# Side-chain chemistry of a minibinder against MsrA

A surface that mixes aromatic rings with charged and polar groups poses a double problem: a binder must cover the rings without leaving the polar groups stripped of water and unpartnered. The target here is peptide methionine sulfoxide reductase MsrA from an Oligoflexia bacterium, and the binder is a 65-residue protein with three helices. All structures and binding outcomes are predictions, with no affinity measurements behind them.

Target sequence: MTEKFTLGAGCFWGVEDSFRNLKGVVETAVGYSGGTTSNPRYSEVCTGNTGHAETVEVLFDPKVVSYEELLEKFWEIHDPRATHRSDHDSSYQYRSVIFFHTPDQERLAIRSRARQPTRQWTSVVPAVPFYRAEAHHQQYVAKRKARYEKAS

Starting binder: GFSFSKFLSEAKARFNNKEMREFFAFLSQFDAEMERSGLSAAQEIRQLKRRYARFAERVERRRRQ

Each mutant is built on the current lead, the best design so far, and compared with it. Swaps always refer to binder residues.

## I45→A

Predicted binding by the I45→A mutant resembles that of the current lead, the starting design. In helix 3, I45 packs against target Y148, whereas alanine only grazes the ring. Binder S3 gains a hydrogen bond to target E149, which may offset the lost packing. The swap is not kept.

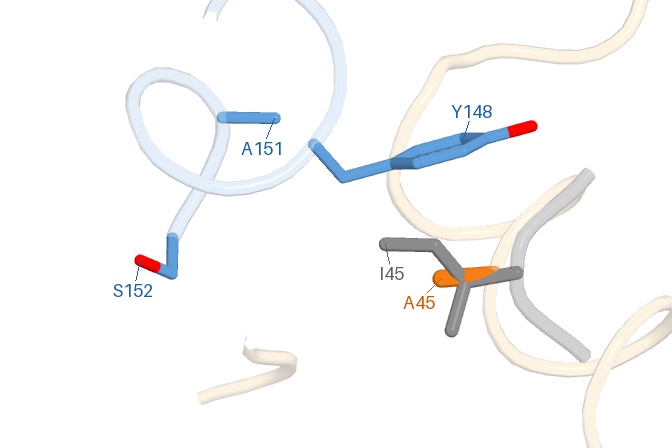
I45→A near target Y148, A151 and S152, with the old side chain gray, the new one orange and target residues blue. The close-ups each come from a single predicted structure, whose polar contacts are dashed; the text follows the consensus of the predictions, so the two can differ.

## F4→D and L39→I

Modelled binding strength for F4→D with L39→I is far lower than for the current lead, and no reliable pose emerges. F4, in helix 1, had nestled among target Y140, V141, R144 and Y148, while the backbone of loop residue L39 hydrogen-bonded to target R147. Burying a carboxylate in place of a phenyl ring is plausibly costly, although neither swap is tested alone.

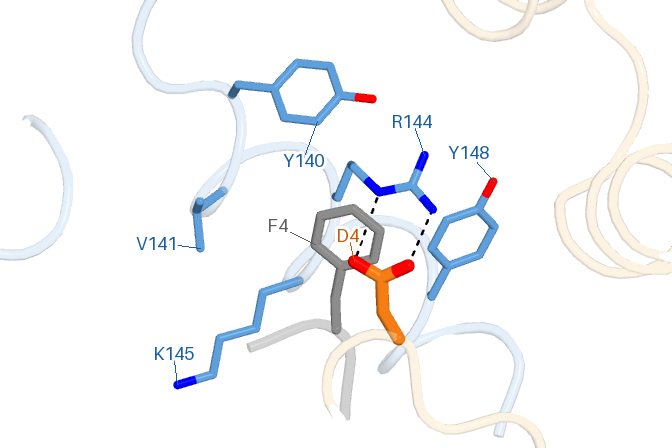
F4→D beside target Y140, V141, R144, K145 and Y148.

## A41→Y

Under A41→Y, predicted binding is much worse, and the binder cannot be placed with confidence. The methyl group of A41, in helix 3, lies against target R147. A tyrosine ring probably needs more room than this close approach allows.

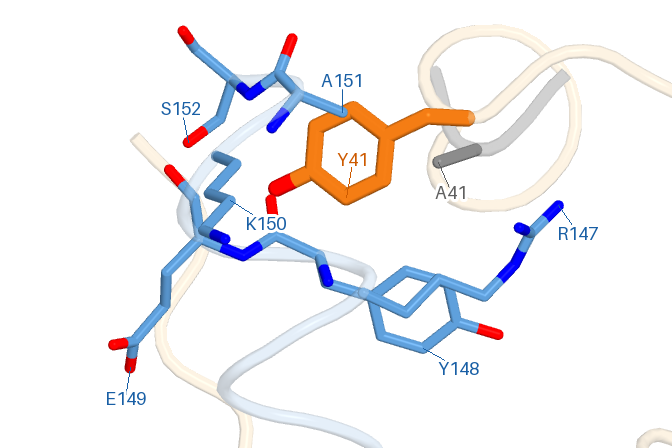
A41→Y laid onto the earlier design's pose, with target residues R147 to S152.

## S5→T

The computed result for S5→T is improved binding, and this mutant becomes the current lead. In helix 1, serine's hydrogen bond to target K145 gives way to glancing contacts with target D17, V141, K145 and E149. Binder N17 also comes to rest against target S91. These small shifts do not clearly explain the gain.

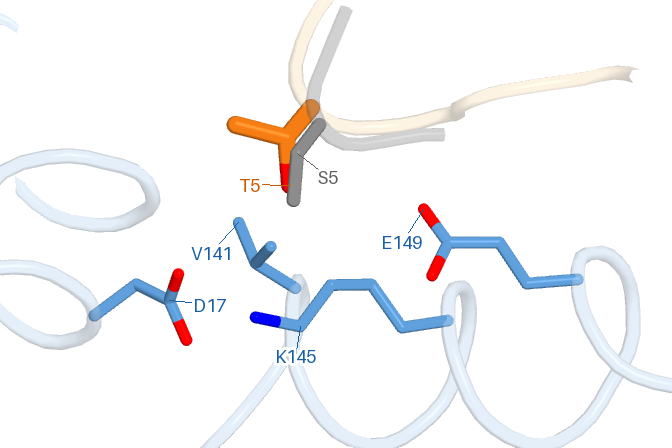
S5→T among target D17, V141, K145 and E149.

## K18→E and E44→N

Predicted binding by the mutant with K18→E and E44→N falls far behind that of the current lead, with no dependable pose. K18, in helix 2, has no persistent target contact. E44, in helix 3, forms a salt bridge with target R147 and both hydrogen-bonds to and packs against target Y148. Shorter, neutral asparagine seems ill suited to that role, though the charge reversal at position 18 may also contribute.

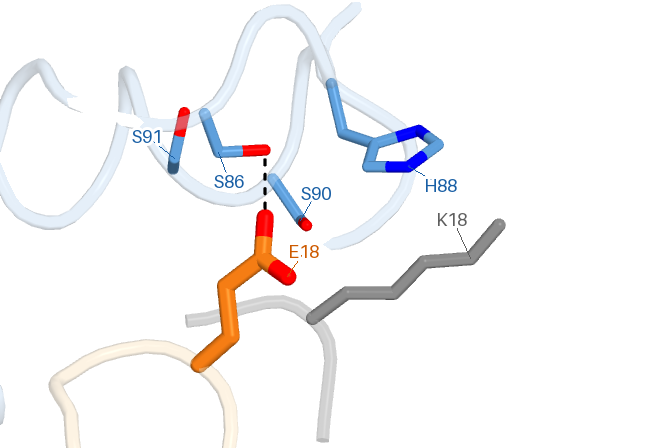
K18→E near target S86, H88, S90 and S91.

## G1→L and S3→R

Computed binding strength for G1→L with S3→R seems level with that of the current lead, which is retained. Both positions lie in the N-terminal loop. Leucine loses glycine's faint contact with target S152, and arginine, like serine, only brushes target E149. Elsewhere, binder T5 packs against target K145 and binder N17 hydrogen-bonds to the backbone of target R85, while binder F4 loses its packing on target Y148. These changes may roughly cancel.

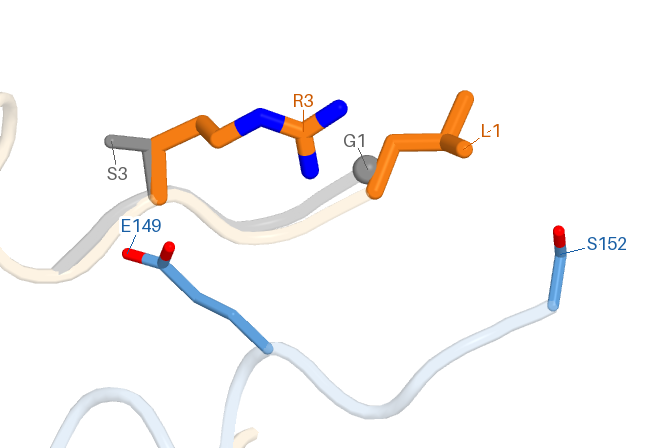
G1→L and S3→R near target E149 and S152.

## A42→R and E44→A

Under the helix 3 swaps A42→R and E44→A, binding is expected to be much worse. Arginine gives up a marginal contact with target A151. Alanine at position 44 still packs against target Y148 but can form neither the hydrogen bond to it nor the salt bridge to target R147. Binder F4, N17 and D31 also lose contacts, suggesting a disturbance that spreads along the interface.

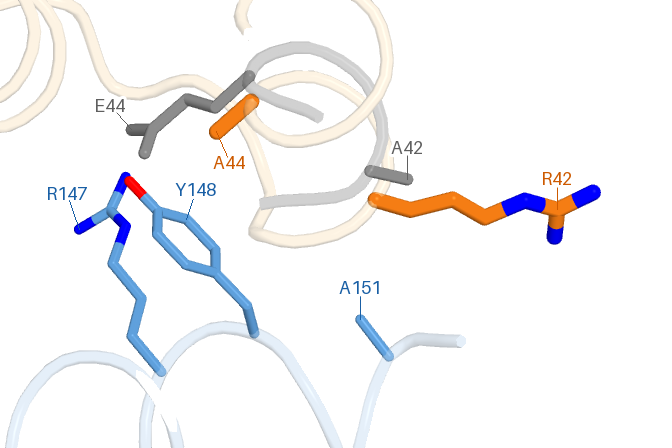
A42→R and E44→A beside target R147, Y148 and A151.

## K12→S and E44→Q

The prediction for K12→S with E44→Q is impaired binding. Serine, in helix 1, loses a faint contact with target I77. Glutamine keeps glutamate's hydrogen bond and packing with target Y148, but the salt bridge to target R147 disappears, as do the contacts of binder L39 and A41 with that arginine. The negative charge may therefore help hold this whole segment in place.

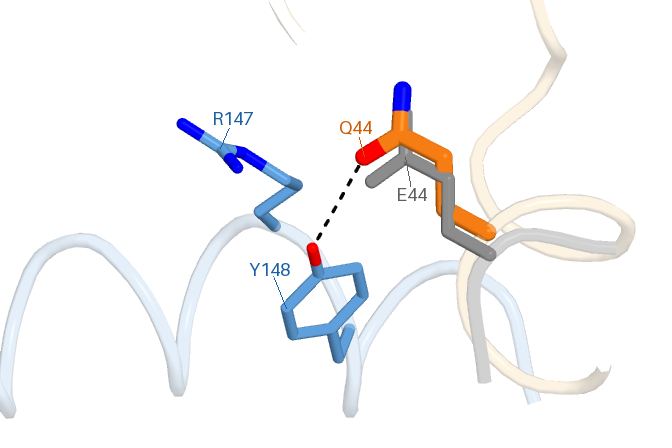
E44→Q beside target R147 and Y148.

## S40→D and E44→A

Modelled binding by the mutant with S40→D and E44→A trails that of the current lead by a wide margin. Loop residue S40 skims target R147, but aspartate makes no lasting contact. A44 barely reaches target R147 and Y148, and the backbone hydrogen bond from binder L39 is lost. A nearby carboxylate apparently cannot stand in for E44, although every swap at position 44 comes with a second change.

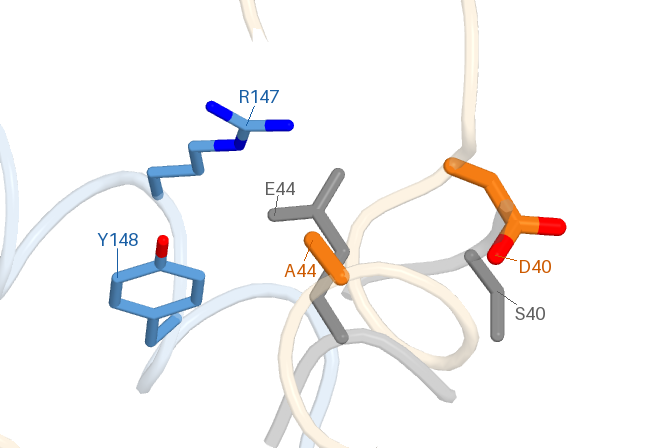
S40→D and E44→A beside target R147 and Y148.

## L27→T and D31→Y

Predicted binding strength for L27→T with D31→Y is far lower than for the current lead, and no credible pose is found. In helix 2, L27 had covered target W13, while D31 hydrogen-bonded to target Y140 and formed a salt bridge with target R144. Threonine offers less nonpolar surface, and tyrosine replaces a compact anion with a bulky neutral ring. Either could account for the loss.

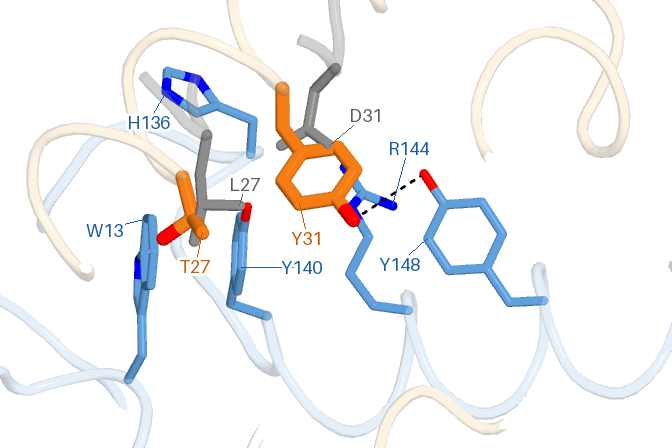
L27→T and D31→Y among target W13, H136, Y140, R144 and Y148.

## F2→Y and A42→Y

Under F2→Y and A42→Y, computed binding is worse. In the N-terminal loop, tyrosine preserves the packing on target Y148, but the backbone hydrogen bond to target S152 is lost. The tyrosine in helix 3 touches target A151 as lightly as alanine does. Binder E44 gains a salt bridge to target R144, while binder N17 and F24 lose packing on target S91 and Y94, respectively, hinting at a shifted pose.

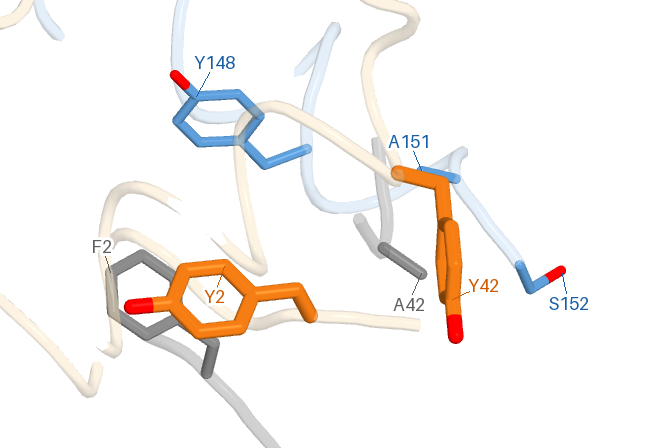
F2→Y and A42→Y near target Y148, A151 and S152.

## F30→Y

The model output for F30→Y indicates impaired binding. This helix 2 residue goes from grazing target Y148 to hydrogen-bonding with it, while binder N17 loses its packing on target S91. A new hydrogen bond need not be a net gain, perhaps because the hydroxyl must shed water to form it.

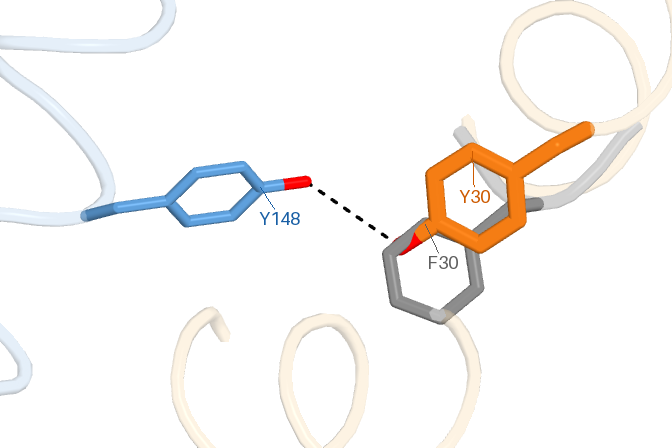
F30→Y beside target Y148.

## F2→Y and R21→E

Predicted binding by the mutant with F2→Y and R21→E trails that of the current lead. Y2 again packs against target Y148 without the backbone bond to target S152. In helix 2, R21 lies against target C46 and S90, whereas glutamate contacts target Y94 instead, and binder N17 and F24 lose contacts. Because the earlier F2→Y mutant shows similar losses, the charge reversal cannot be singled out.

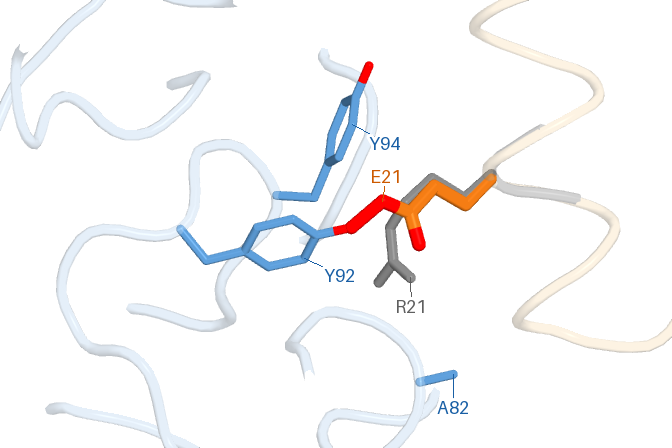
R21→E near target A82, Y92 and Y94, with the old binder laid onto the new pose.

## R21→K and F24→E

Modelled binding strength for R21→K with F24→E is higher than for the current lead, and both helix 2 swaps are carried forward. Lysine hydrogen-bonds to the backbone of target C46, packs against target C46, Q93 and Y94, and bonds to Y94 through its own backbone. Glutamate retains phenylalanine's packing on target C11, W13 and Y94 and adds hydrogen bonds to target Y42 and Y94. These polar partners may outweigh the nearby like charge of target E54, but the credit belongs to the pair.

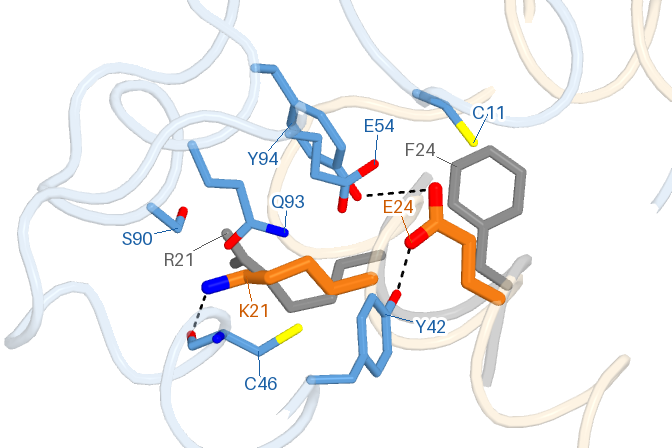
R21→K and F24→E among target C11, Y42, C46, E54, S90, Q93 and Y94.

## K12→R and D31→S

Under K12→R and D31→S, predicted binding is much worse. Position 12, in helix 1, merely exchanges faint contacts with target A9 and I77 for one with target G14. Serine at position 31 keeps the hydrogen bond to target Y140 but loses the packing on it, the contacts with target H136 and the salt bridge to target R144. As with D31→Y, removal of the carboxylate is a likely cause.

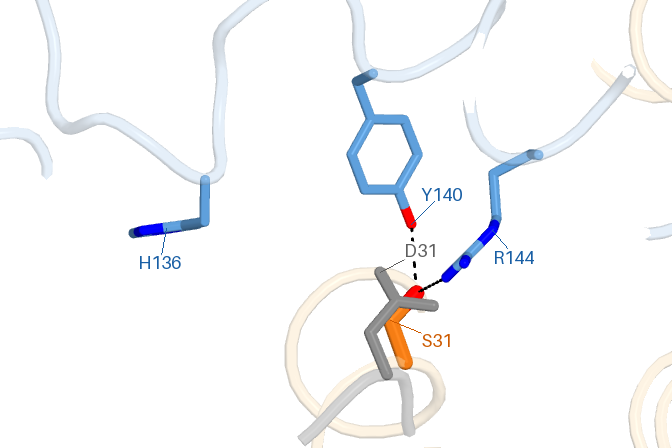
D31→S beside target H136, Y140 and R144.

## K21→A and L27→I

The computed result for K21→A with L27→I is severely impaired binding. Alanine retains the backbone bond and packing with target Y94 but no longer reaches target C46 or Q93. Isoleucine still covers target W13 and adds contact with target Y140. Lysine's lost reach is the more evident explanation, although a β-branched residue may also suit helix 2 less well than leucine.

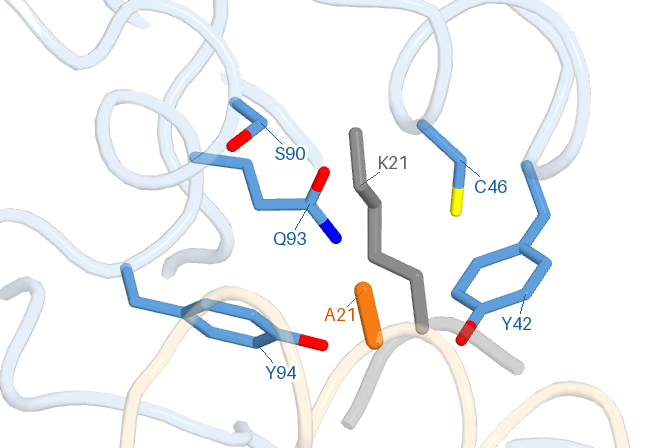
K21→A near target Y42, C46, S90, Q93 and Y94.

## K18→R

Expected binding by the K18→R mutant resembles that of the current lead, so lysine stays. This helix 2 position trades a fleeting contact with target S90 for one with target S91. At the rim of the interface, the two cations appear interchangeable.

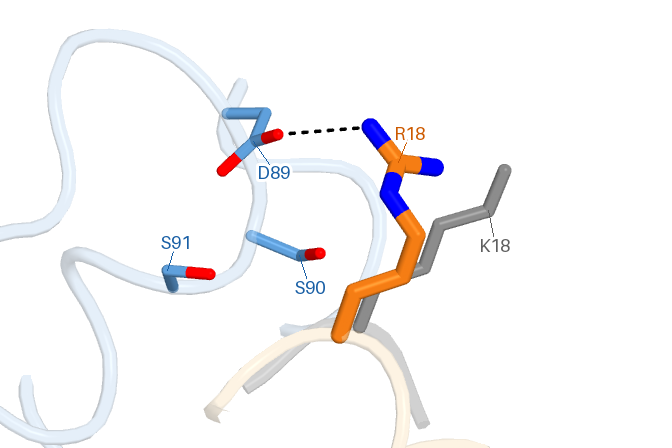
K18→R near target D89, S90 and S91.

## M20→F and S28→L

Predicted binding strength for M20→F with S28→L is higher than for the current lead, and both helix 2 swaps are adopted. Phenylalanine packs against target C11, where methionine had met target Y94. Leucine gives up serine's hydrogen bond to target H136 to lie against target W13, Y42 and H137. Binder K21 exchanges its bond to target Y94 for one to the backbone of target S90. Fuller nonpolar coverage plausibly explains the gain, though the swaps cannot be credited separately.

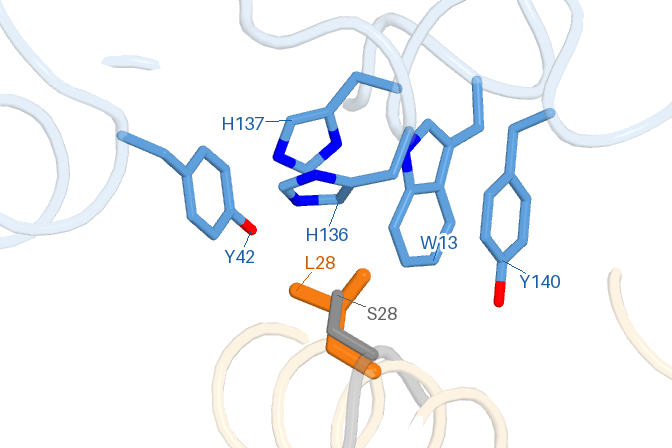
S28→L among target W13, Y42, H136, H137 and Y140.

## E24→N and A42→V

Under E24→N and A42→V, modelled binding is essentially unaffected, and neither swap is kept. In helix 2, asparagine retains the packing on target W13 and the hydrogen bond to target Y94 but loses contact with target C11 and Y42. It also removes the like charge near target E54, while valine in helix 3 packs against target A151. Gains and losses may balance, and a charge at position 24 appears dispensable.

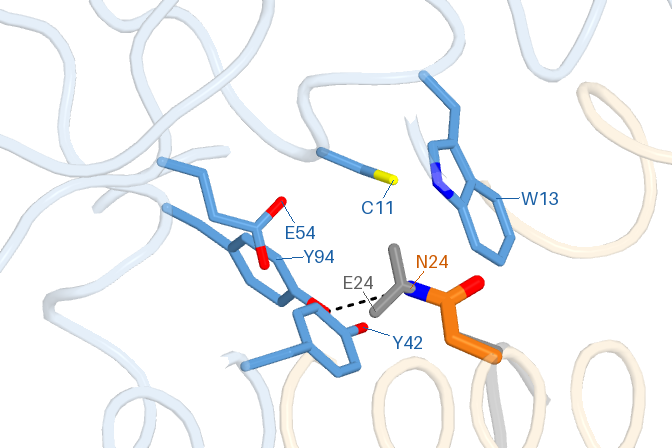
E24→N among target C11, W13, Y42, E54 and Y94.

## The resulting design

The best design carries S5→T, M20→F, R21→K, F24→E and S28→L. It is predicted to bind far better than the starting design, with a confidently modelled interface.

Final binder: GFSFTKFLSEAKARFNNKEFKEFEAFLLQFDAEMERSGLSAAQEIRQLKRRYARFAERVERRRRQ

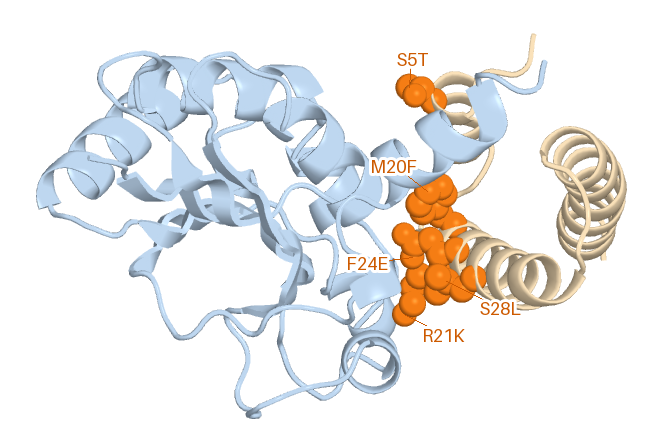
The final complex, with the target pale blue, the binder pale orange and side chains that differ from the start as orange spheres.

## What this target asks of a binder

Along the target's C-terminal helix, the predictions favor carboxylates paired with arginines: binder D31 with target R144, and binder E44 with target R147. Nonpolar packing accompanies them, with binder F4 against target Y140 and V141, binder F2 against target Y148, and a small A41 against target R147. Threonine is preferred to serine at binder position 5.

Around target C11 and W13, the predictions favor a mixed face on helix 2. Binder F20, L27 and L28 supply hydrophobic cover, K21 reaches target backbone groups, and a polar residue at position 24 hydrogen-bonds to target Y94. Binder positions 1, 3, 18 and 45 tolerate at least some change.

The predictions argue against bulk at binder position 41 and tyrosine at position 30. Removing either arginine-paired carboxylate, placing aspartate at position 4 or tyrosine at position 2, and truncating K21 also look unfavorable, although each of these is seen only alongside another swap.